A methionine exposed on a helix, with a cluster of arginines nearby, marked the site on an HxlR-family bacterial transcriptional regulator against which this antibody Fv was modelled.

Target sequence: MPTKEVCCPVEVTLKIIGGRWKVLIIHHLLNGTMRFNELQRSLTGITHRTLSRQLREMEMHQLIVRNNFNEIPPRVEYSLSPLGHSLKTILLSMDEWGRKYSAVAK

Starting Fv: VH: QVQLVQSGAEVKKPGASVKVSCKASGYTFTDYAMHWVRQAPGQGLEWMGYIPTLIGITKYNEKFKGKATMTSDTSASTAYMELSSLRSDDTAVYYCARAAKDTLSFQYWGQGTTVTVSS VL: DIVMTQSPSTLSASVGDRVTITCKASQSIDDDLAWYQQKPGKAPKLLISDANKLQSGVPSRFSGSGSGTEFTLTISSLQPDDFATYFCQQTDEIQTTFGQGTKLEIK

Computed backbone of the complex, before any changes:
């Protein structure tokens, strides 16, 4: 009777990184640490509130690390955790597939 | 109708251990972490940590590392917290609590489990 | 850890009064603040999240304001059911912390 368990490992991945923004955030952070405003500028159309909520959910899943330096003006930076970095191969495969088929999708 | 139902009150002697359970219903257990909060008599609330119920590592408040051990049983939709080497200052009410995925605001609480440690 | 300091520790007021409870954070937490009500022998009840977002089923006489380091909970017209202890919570960091509580006593 395993039907109440997640029977498809891909579904576990989707529960953690699913949605419009999380994969894109991870993709940007593969290139290094970013400040909140840098992330927001790199994610066309995201609101401050939406980004804040996405980052909190990702922090709860331990995909990212938030560093608050308690400065004036405030300085908050984000980077991938070891768990977040472990998604690199998945993200690169998604990027590769998307590049190959971008002419089909608009 | 999210419900968190905790195990009953416990009276223990110093040096013993206790395991508190928190049975969840009304939602998909593996979609949310379970948090634990303690309240000593006449005192405020102290966050103890959380356990991810799908993937991830239990995160403890540093104050309770070595004292508390959090586990879960996804097939029973139940979270557990074990307190070891009990001392009189471990006397408190222990709550399980659940937040939304993107907040630390606890909308849902168990009824609390009173643990009394007396010699 | 972010220290949350509430004032006053105890507040006595009459039915119909406007009361205000203050919560100060040891560093900026933007609007990441929650307010709870706790009655004796009961679990805390979430009243307000994100500094000013009233939870479903909470009477409109409750309101929250503030950002950064200073926050207030206001009860516009105190009712007998409002006798309780109130706690603030910073939700800015995973290492979430609570204020020490404010006991509201009805005269």
């Amino acid at each position: 009777m395993p039907t109440k368990e997640v029977c498809c490992p891909v579904e576990v991945t989707l529960k953690i990184i699913g949605g419009r923004w999380k994969v894109l955030i991870i993709h940007h952070l593969l290139n290094g640490t970013m400040r909140f405003n840098e992330l927001q500028r790199s994610l066309t159309g995201i609101t401050h509130r939406t980004l804040s909520r996405q980052l909190r959910e990702m922090e709860m899943h331990q995909l990212i690390v938030r560093n608050n330096f308690n400065e004036i003006p405030p300085r908050v930076e984000y980077s991938l955790s070891p768990l977040g970095h472990s998604l690199k191969t998945i993200l690169l495969s998604m990027d590769e597939w998307g590049r190959k088929y971008s002419a089909v999708a608009k | 109708q999210v419900q968190l139902v905790q195990s009953g009150a416990e009276v223990k002697k110093p040096g013993a251990s206790v395991k508190v359970s928190c049975k969840a219903s009304g939602y998909t257990f593996t979609d949310y972490a379970m948090h634990w909060v303690r309240q000593a008599p006449g005192q405020g609330l102290e966050w103890m940590g959380y356990i991810p119920t799908l993937i991830g590592i239990t995160k403890y408040n540093e104050k309770f590392k070595g004292k508390a051990t959090m586990t879960s049983d996804t097939s029973a939709s139940t979270a557990y917290m074990e307190l070891s080497s009990l001392r009189s200052d471990d006397t408190a009410v222990y709550y399980c609590a659940r937040a939304a995925k993107d907040t630390l605001s606890f909308q849902y609480w168990g009824q609390g489990t009173t643990v009394t440690v007396s010699s | 850890d972010i220290v949350m300091t509430q004032s006053p520790s105890t507040l006595s007021a009459s039915v119909g009064d406007r009361v205000t409870i203050t919560c100060k954070a040891s560093q900026s937490i933007d609007d990441d603040l929650a307010w709870y009500q706790q009655k004796p022998g009961k679990a805390p009840k979430l009243l307000i999240s994100d500094a000013n977002k009233l939870q479903s089923g909470v009477p409109s006489r409750f309101s929250g304001s503030g950002s950064g380091t200073e926050f207030t909970l206001t009860i516009s017209s105190l009712q007998p059911d409002d006798f309780a202890t109130y706690f603030c919570q910073q939700t800015d960091e995973i290492q979430t912390t609570f204020g020490q509580g404010t006991k509201l006593e009805i005269k």

Every structure and outcome here reflects a computed view of the interface, not a laboratory measurement. Antibody residues carry H: (heavy) or L: (light), with sequential numbering along each chain; unprefixed residues belong to the target.

At the start, H:Tyr50, H:Leu104 and L:Ile94 surrounded that methionine, Met60, while H:Leu54 and H:Ile55 covered Val12, Lys15 and Ile16. Salt bridges joined H:Asp31 to Lys15, H:Asp102 to Arg53 and L:Asp92 to Arg66.

Consider H:Asp102Gly in CDR-H3, which improved predicted binding and became the running best. Glycine gave up the salt bridge and only grazed Arg53, Arg56 and Glu57, but neighbouring H:Thr103 now rested against Arg53. Removing the side chain may have let the loop settle in a way worth more than the charge pair.

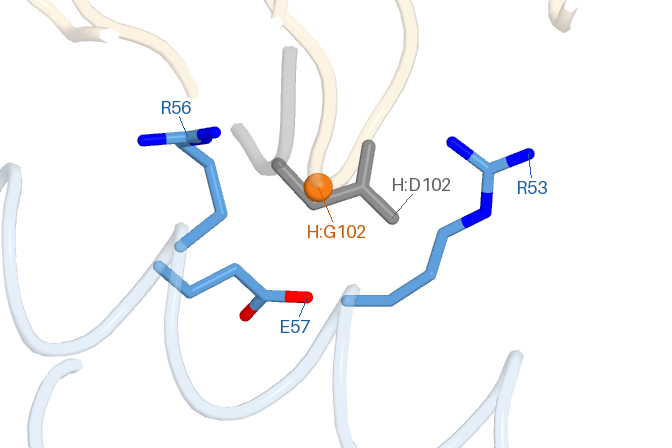
H:Asp102Gly beside Arg53, Arg56 and Glu57, with the old side chain gray, the new residue orange and target residues blue. In every panel, a dashed line is a polar contact in that particular model; the description keeps to bonds found in a majority of the models.

The effect of H:Gly102His was to reduce modelled target engagement. Histidine lay against Arg53 and hydrogen-bonded to Glu57, but H:Thr103 lost Arg53 and H:Lys101 lost Glu57. Despite some gains elsewhere, the ring seemed to make its contacts at its neighbours' expense, and glycine stayed.

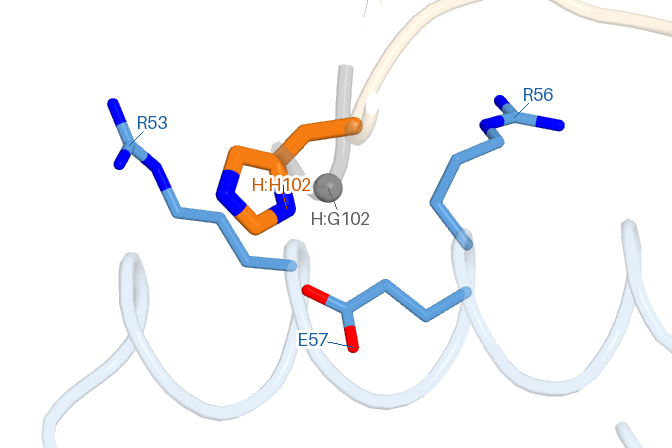
H:Gly102His with Arg53, Arg56 and Glu57.

With the running best as the baseline, H:Gly102Leu + L:Lys53Glu sharply lowered predicted affinity and was dropped. The variant could not be placed reliably on the target, leaving no contacts to interpret. Crowding at H:102 would fit the histidine result, but its effect could not be separated from the charge reversal in CDR-L2.

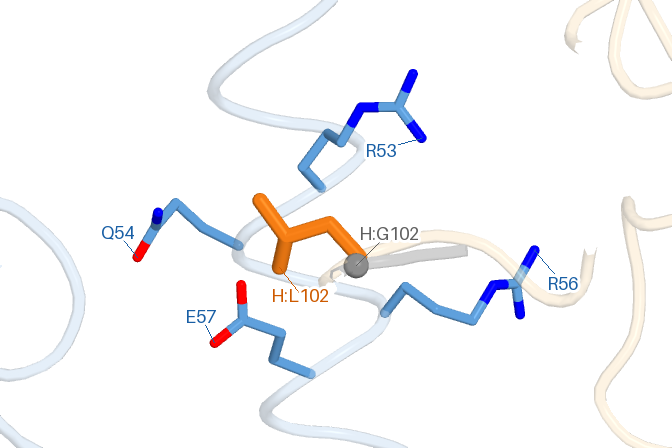
H:Gly102Leu laid onto the earlier design's pose, with Arg53, Gln54, Arg56 and Glu57.

The computed outcome of H:Ile55Phe + L:Ile94Lys was a greatly destabilized complex with no dependable binding geometry, so neither mutation was kept. H:Ile55 had touched Val12 and Ile16, and L:Ile94, in CDR-L3, had lain against Glu59 and Met60. Either extra bulk on the first patch or a charge beside the methionine could have been responsible.

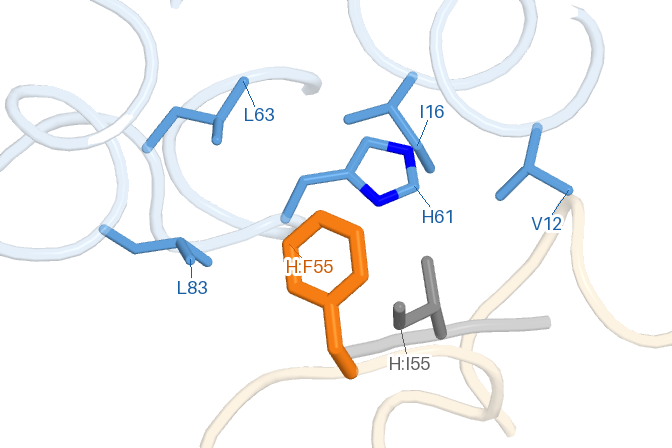
H:Ile55Phe among Val12, Ile16, His61, Leu63 and Leu83.

Consider H:Leu54Ile in CDR-H2, which left predicted binding about the same. Leucine had rested on Lys15 in the running best, and isoleucine reached both Lys15 and Val12. The two isomers apparently offered similar nonpolar cover, and leucine stayed.

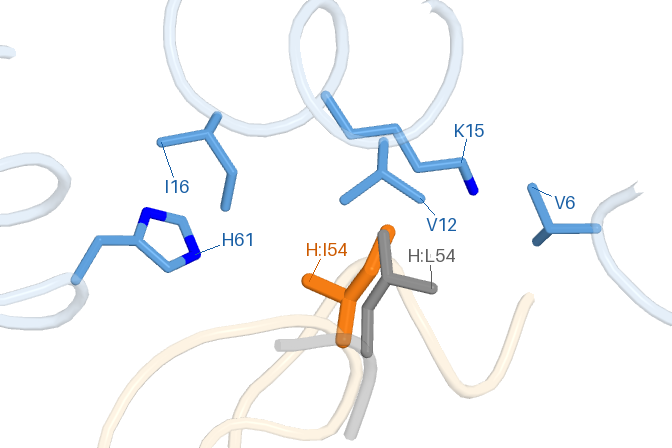
H:Leu54Ile with Val6, Val12, Lys15, Ile16 and His61.

The effect of H:Ile55Phe alone was modelled engagement comparable to the running best, and it was not retained. This CDR-H2 position kept Val12 and exchanged Ile16 for Val6, so the nonpolar patch accommodated a ring. That pointed to L:Ile94Lys as the likelier cause of the loss when the two were paired.

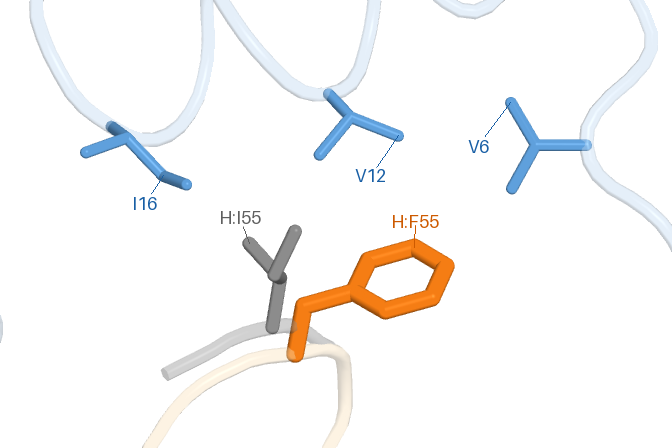
H:Ile55Phe with Val6, Val12 and Ile16.

Against the running best, H:Thr103Ser + L:Asp92Ser kept predicted affinity near baseline and was set aside. Serine at H:103 lost threonine's contact with Arg53 and only brushed Arg56. In CDR-L3, L:Ser92 kept the backbone hydrogen bond to Arg56 and replaced the salt bridge to Arg66 with a hydrogen bond, suggesting that a negative charge there was dispensable.

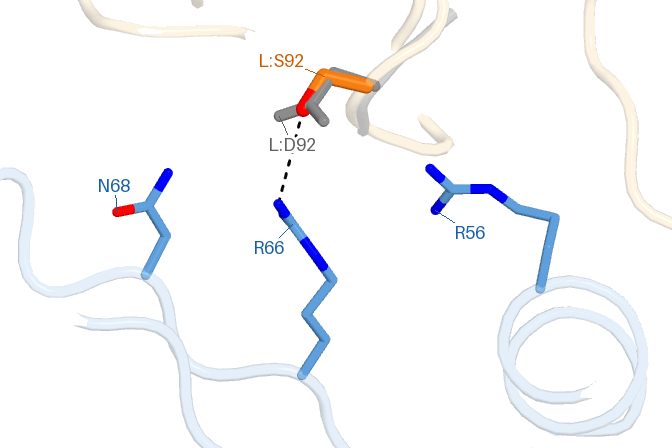
L:Asp92Ser with Arg56, Arg66 and Asn68.

The computed outcome of H:Leu104Ile in CDR-H3 was a complex of essentially unchanged stability, so leucine remained. Isoleucine drew back from Arg56, against which leucine had lain. Meanwhile H:Leu54 gained Ile16, and H:Lys59 replaced H:Ile57 against Gln62. These small shifts may have cancelled out.

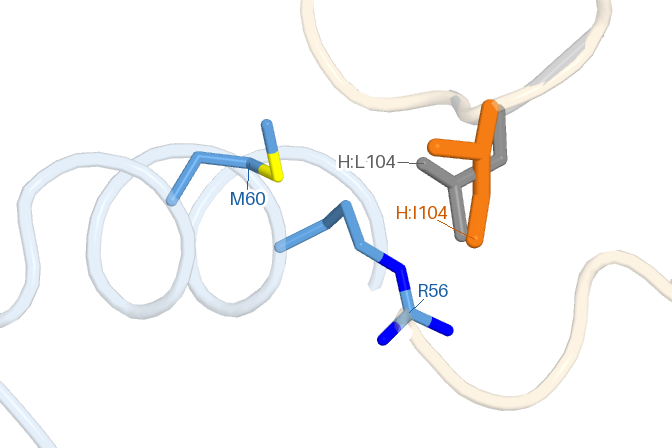
H:Leu104Ile beside Arg56 and Met60.

Consider L:Lys53Glu + L:Asp92Tyr, which greatly improved predicted binding and became the running best. L:Lys53 had no stable partner and, in the starting design, had sat near the like charge of Arg49; glutamate formed a salt bridge with that arginine. L:Tyr92 traded the Arg66 salt bridge for packing against the same residue, with backbone hydrogen bonds to both Arg56 and Arg66. L:Gln27 and L:Glu93 also gained hydrogen bonds to Asn68.

Arginine can pair with an acid or lie against an aromatic ring, so either mutation could have contributed, and their shares were not separated. The presence of L:Glu53 here did suggest that H:Leu102 had caused the earlier loss.

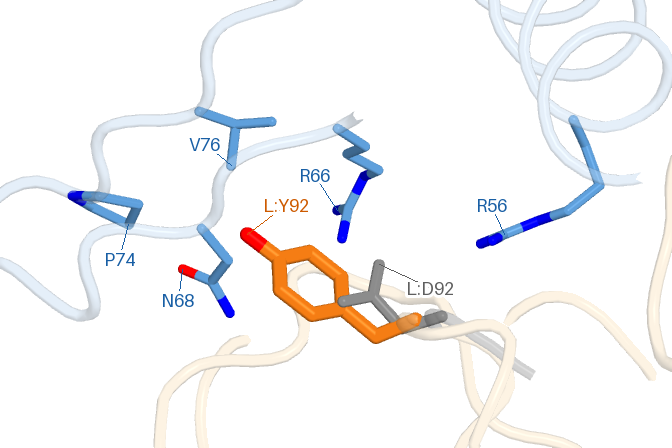
L:Asp92Tyr with Arg56, Arg66, Asn68, Pro74 and Val76.

The effect of H:Gly102Asp + L:Tyr92Asp was reduced engagement in the model, and both reversions were rejected. The aspartates restored their salt bridges to Arg53 and Arg66, but H:Thr103 left Arg53, L:Gln27 lost Asn68, and H:Leu104 shifted from Arg56 to Met60. Charged groups must shed water to pair, and these bridges may not have repaid that cost along with the lost contacts.

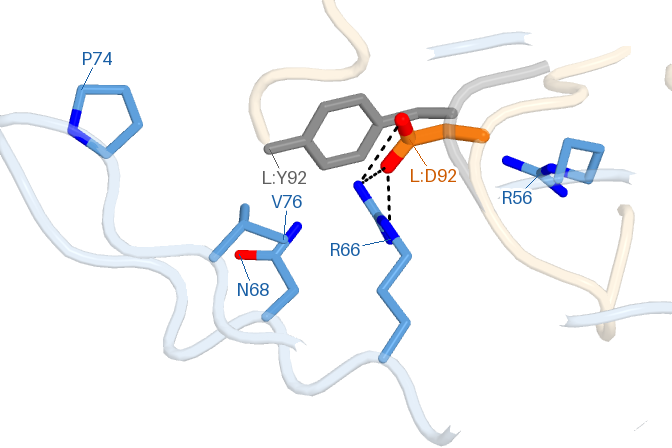
L:Tyr92Asp with Arg56, Arg66, Asn68, Pro74 and Val76.

Relative to the running best, H:Thr103Ser + L:Tyr92Glu lowered predicted affinity steeply and was discarded. Glutamate both lay against Arg66 and formed a salt bridge with it, yet the backbone hydrogen bond to Arg66 disappeared, as did the bonds from L:Gln27 and L:Glu93 to Asn68. H:Ser103 again gave up Arg53. Because that serine had been tolerated in another pairing, replacing the tyrosine seemed the likelier cause, although no variant isolated it.

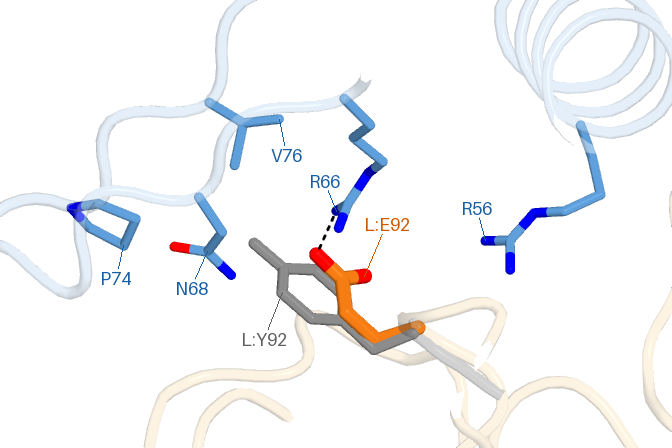
L:Tyr92Glu with Arg56, Arg66, Asn68, Pro74 and Val76.

The modelled outcome of H:Thr58Asn in CDR-H2 was a complex about as stable as before. Threonine had only skimmed Gln62, and asparagine found no lasting partner. The side chain probably mattered little at this edge of the interface, and threonine was kept.

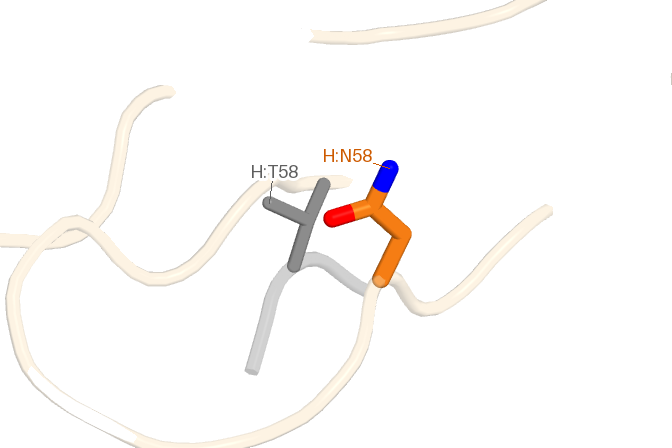
H:Thr58Asn, with no target residue near enough to be drawn.

Consider L:Ile94Pro, which severely worsened predicted binding and was dropped. Isoleucine had spanned Arg56, Glu59 and Met60, whereas the proline variant had no trustworthy placement on the target. Proline restricts the backbone and lacks an amide hydrogen, so it may have distorted CDR-L3. Together with the lysine variant, it suggested that isoleucine's nonpolar fit beside Met60 was hard to replace.

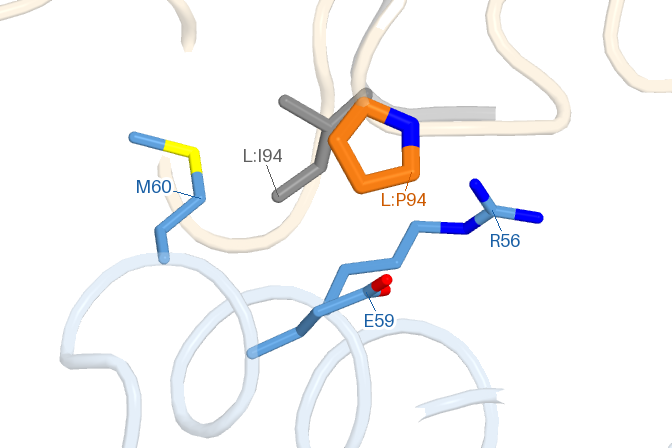
L:Ile94Pro with Arg56, Glu59 and Met60.

The effect of H:Pro52Val in CDR-H2 was improved engagement in the model, and this variant became the running best. Proline had made no consistent contact, while valine settled against His61, next to Met60. The small branched side chain plausibly extended the nonpolar contact around the methionine, though freeing the backbone from proline's ring may also have helped.

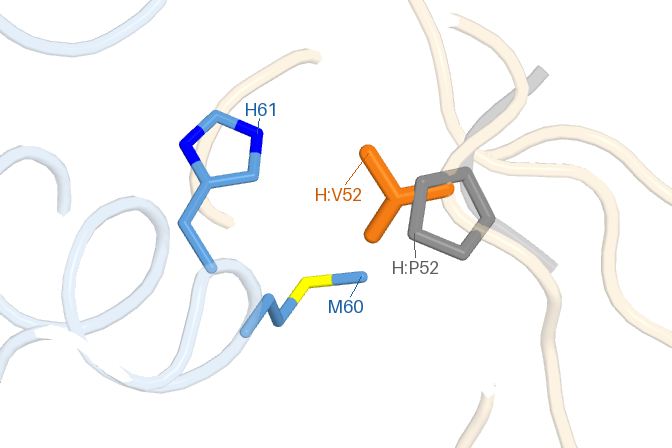
H:Pro52Val beside Met60 and His61.

With that running best as the baseline, H:Thr30Asn in CDR-H1 kept predicted affinity about level and was not adopted. Threonine's hydrogen bond to Lys15 was lost, and asparagine made no regular contact in its place. The bond apparently added little, perhaps because H:Asp31 also engaged that lysine.

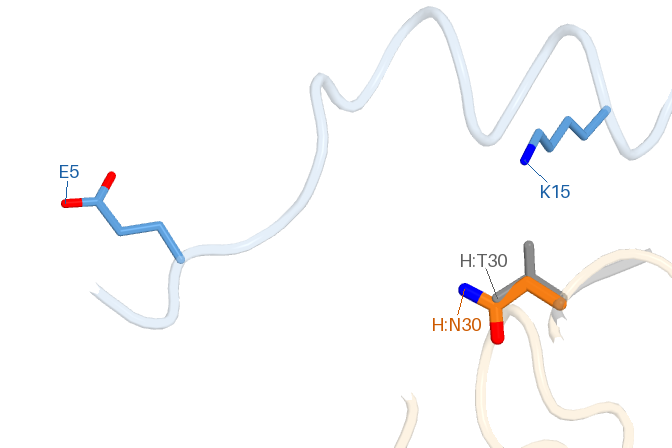
H:Thr30Asn with Glu5 and Lys15.

The best design overall carried H:Pro52Val + H:Asp102Gly + L:Lys53Glu + L:Asp92Tyr. Its predicted binding was far better than that of the starting Fv, and its interface was modelled with confidence.

Final Fv: VH: QVQLVQSGAEVKKPGASVKVSCKASGYTFTDYAMHWVRQAPGQGLEWMGYIVTLIGITKYNEKFKGKATMTSDTSASTAYMELSSLRSDDTAVYYCARAAKGTLSFQYWGQGTTVTVSS VL: DIVMTQSPSTLSASVGDRVTITCKASQSIDDDLAWYQQKPGKAPKLLISDANELQSGVPSRFSGSGSGTEFTLTISSLQPDDFATYFCQQTYEIQTTFGQGTKLEIK

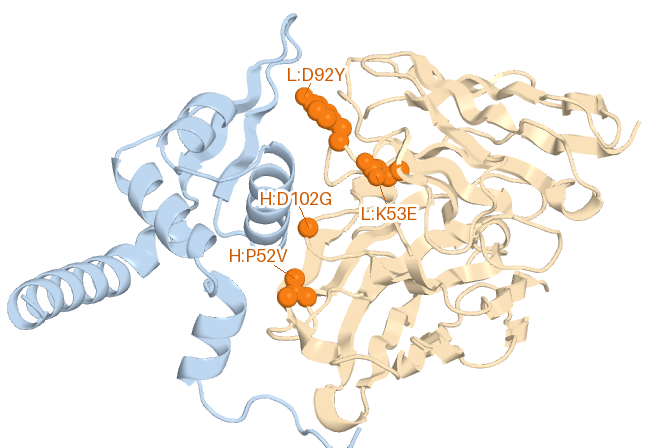
The whole final complex, with the target pale blue, the binder pale orange and the side chains that differ from the start as orange spheres.

The predictions favored a nonpolar centre, with H:Tyr50 and L:Ile94 on Met60 and a small branched residue, H:Val52, on His61. Beside it, H:54 and H:55 covered the patch around Lys15 and Ile16 and tolerated the hydrophobic swaps tried, while H:Asp31 paired with Lys15. Among the arginines, the favored combination was an acid at L:53 facing Arg49 and a tyrosine at L:92, with CDR-L3 backbone hydrogen bonds to Arg56 and Arg66 and nearby polar side chains reaching Asn68. At H:102 the preference was for glycine, which left H:Thr103 against Arg53.

The predictions argued against larger residues at H:102, proline and probably lysine at L:94, and probably an acid in place of L:Tyr92. Although the site was rich in arginines, an added salt bridge did not reliably improve modelled binding, and the variants that gained one while their neighbours lost contacts fared worse.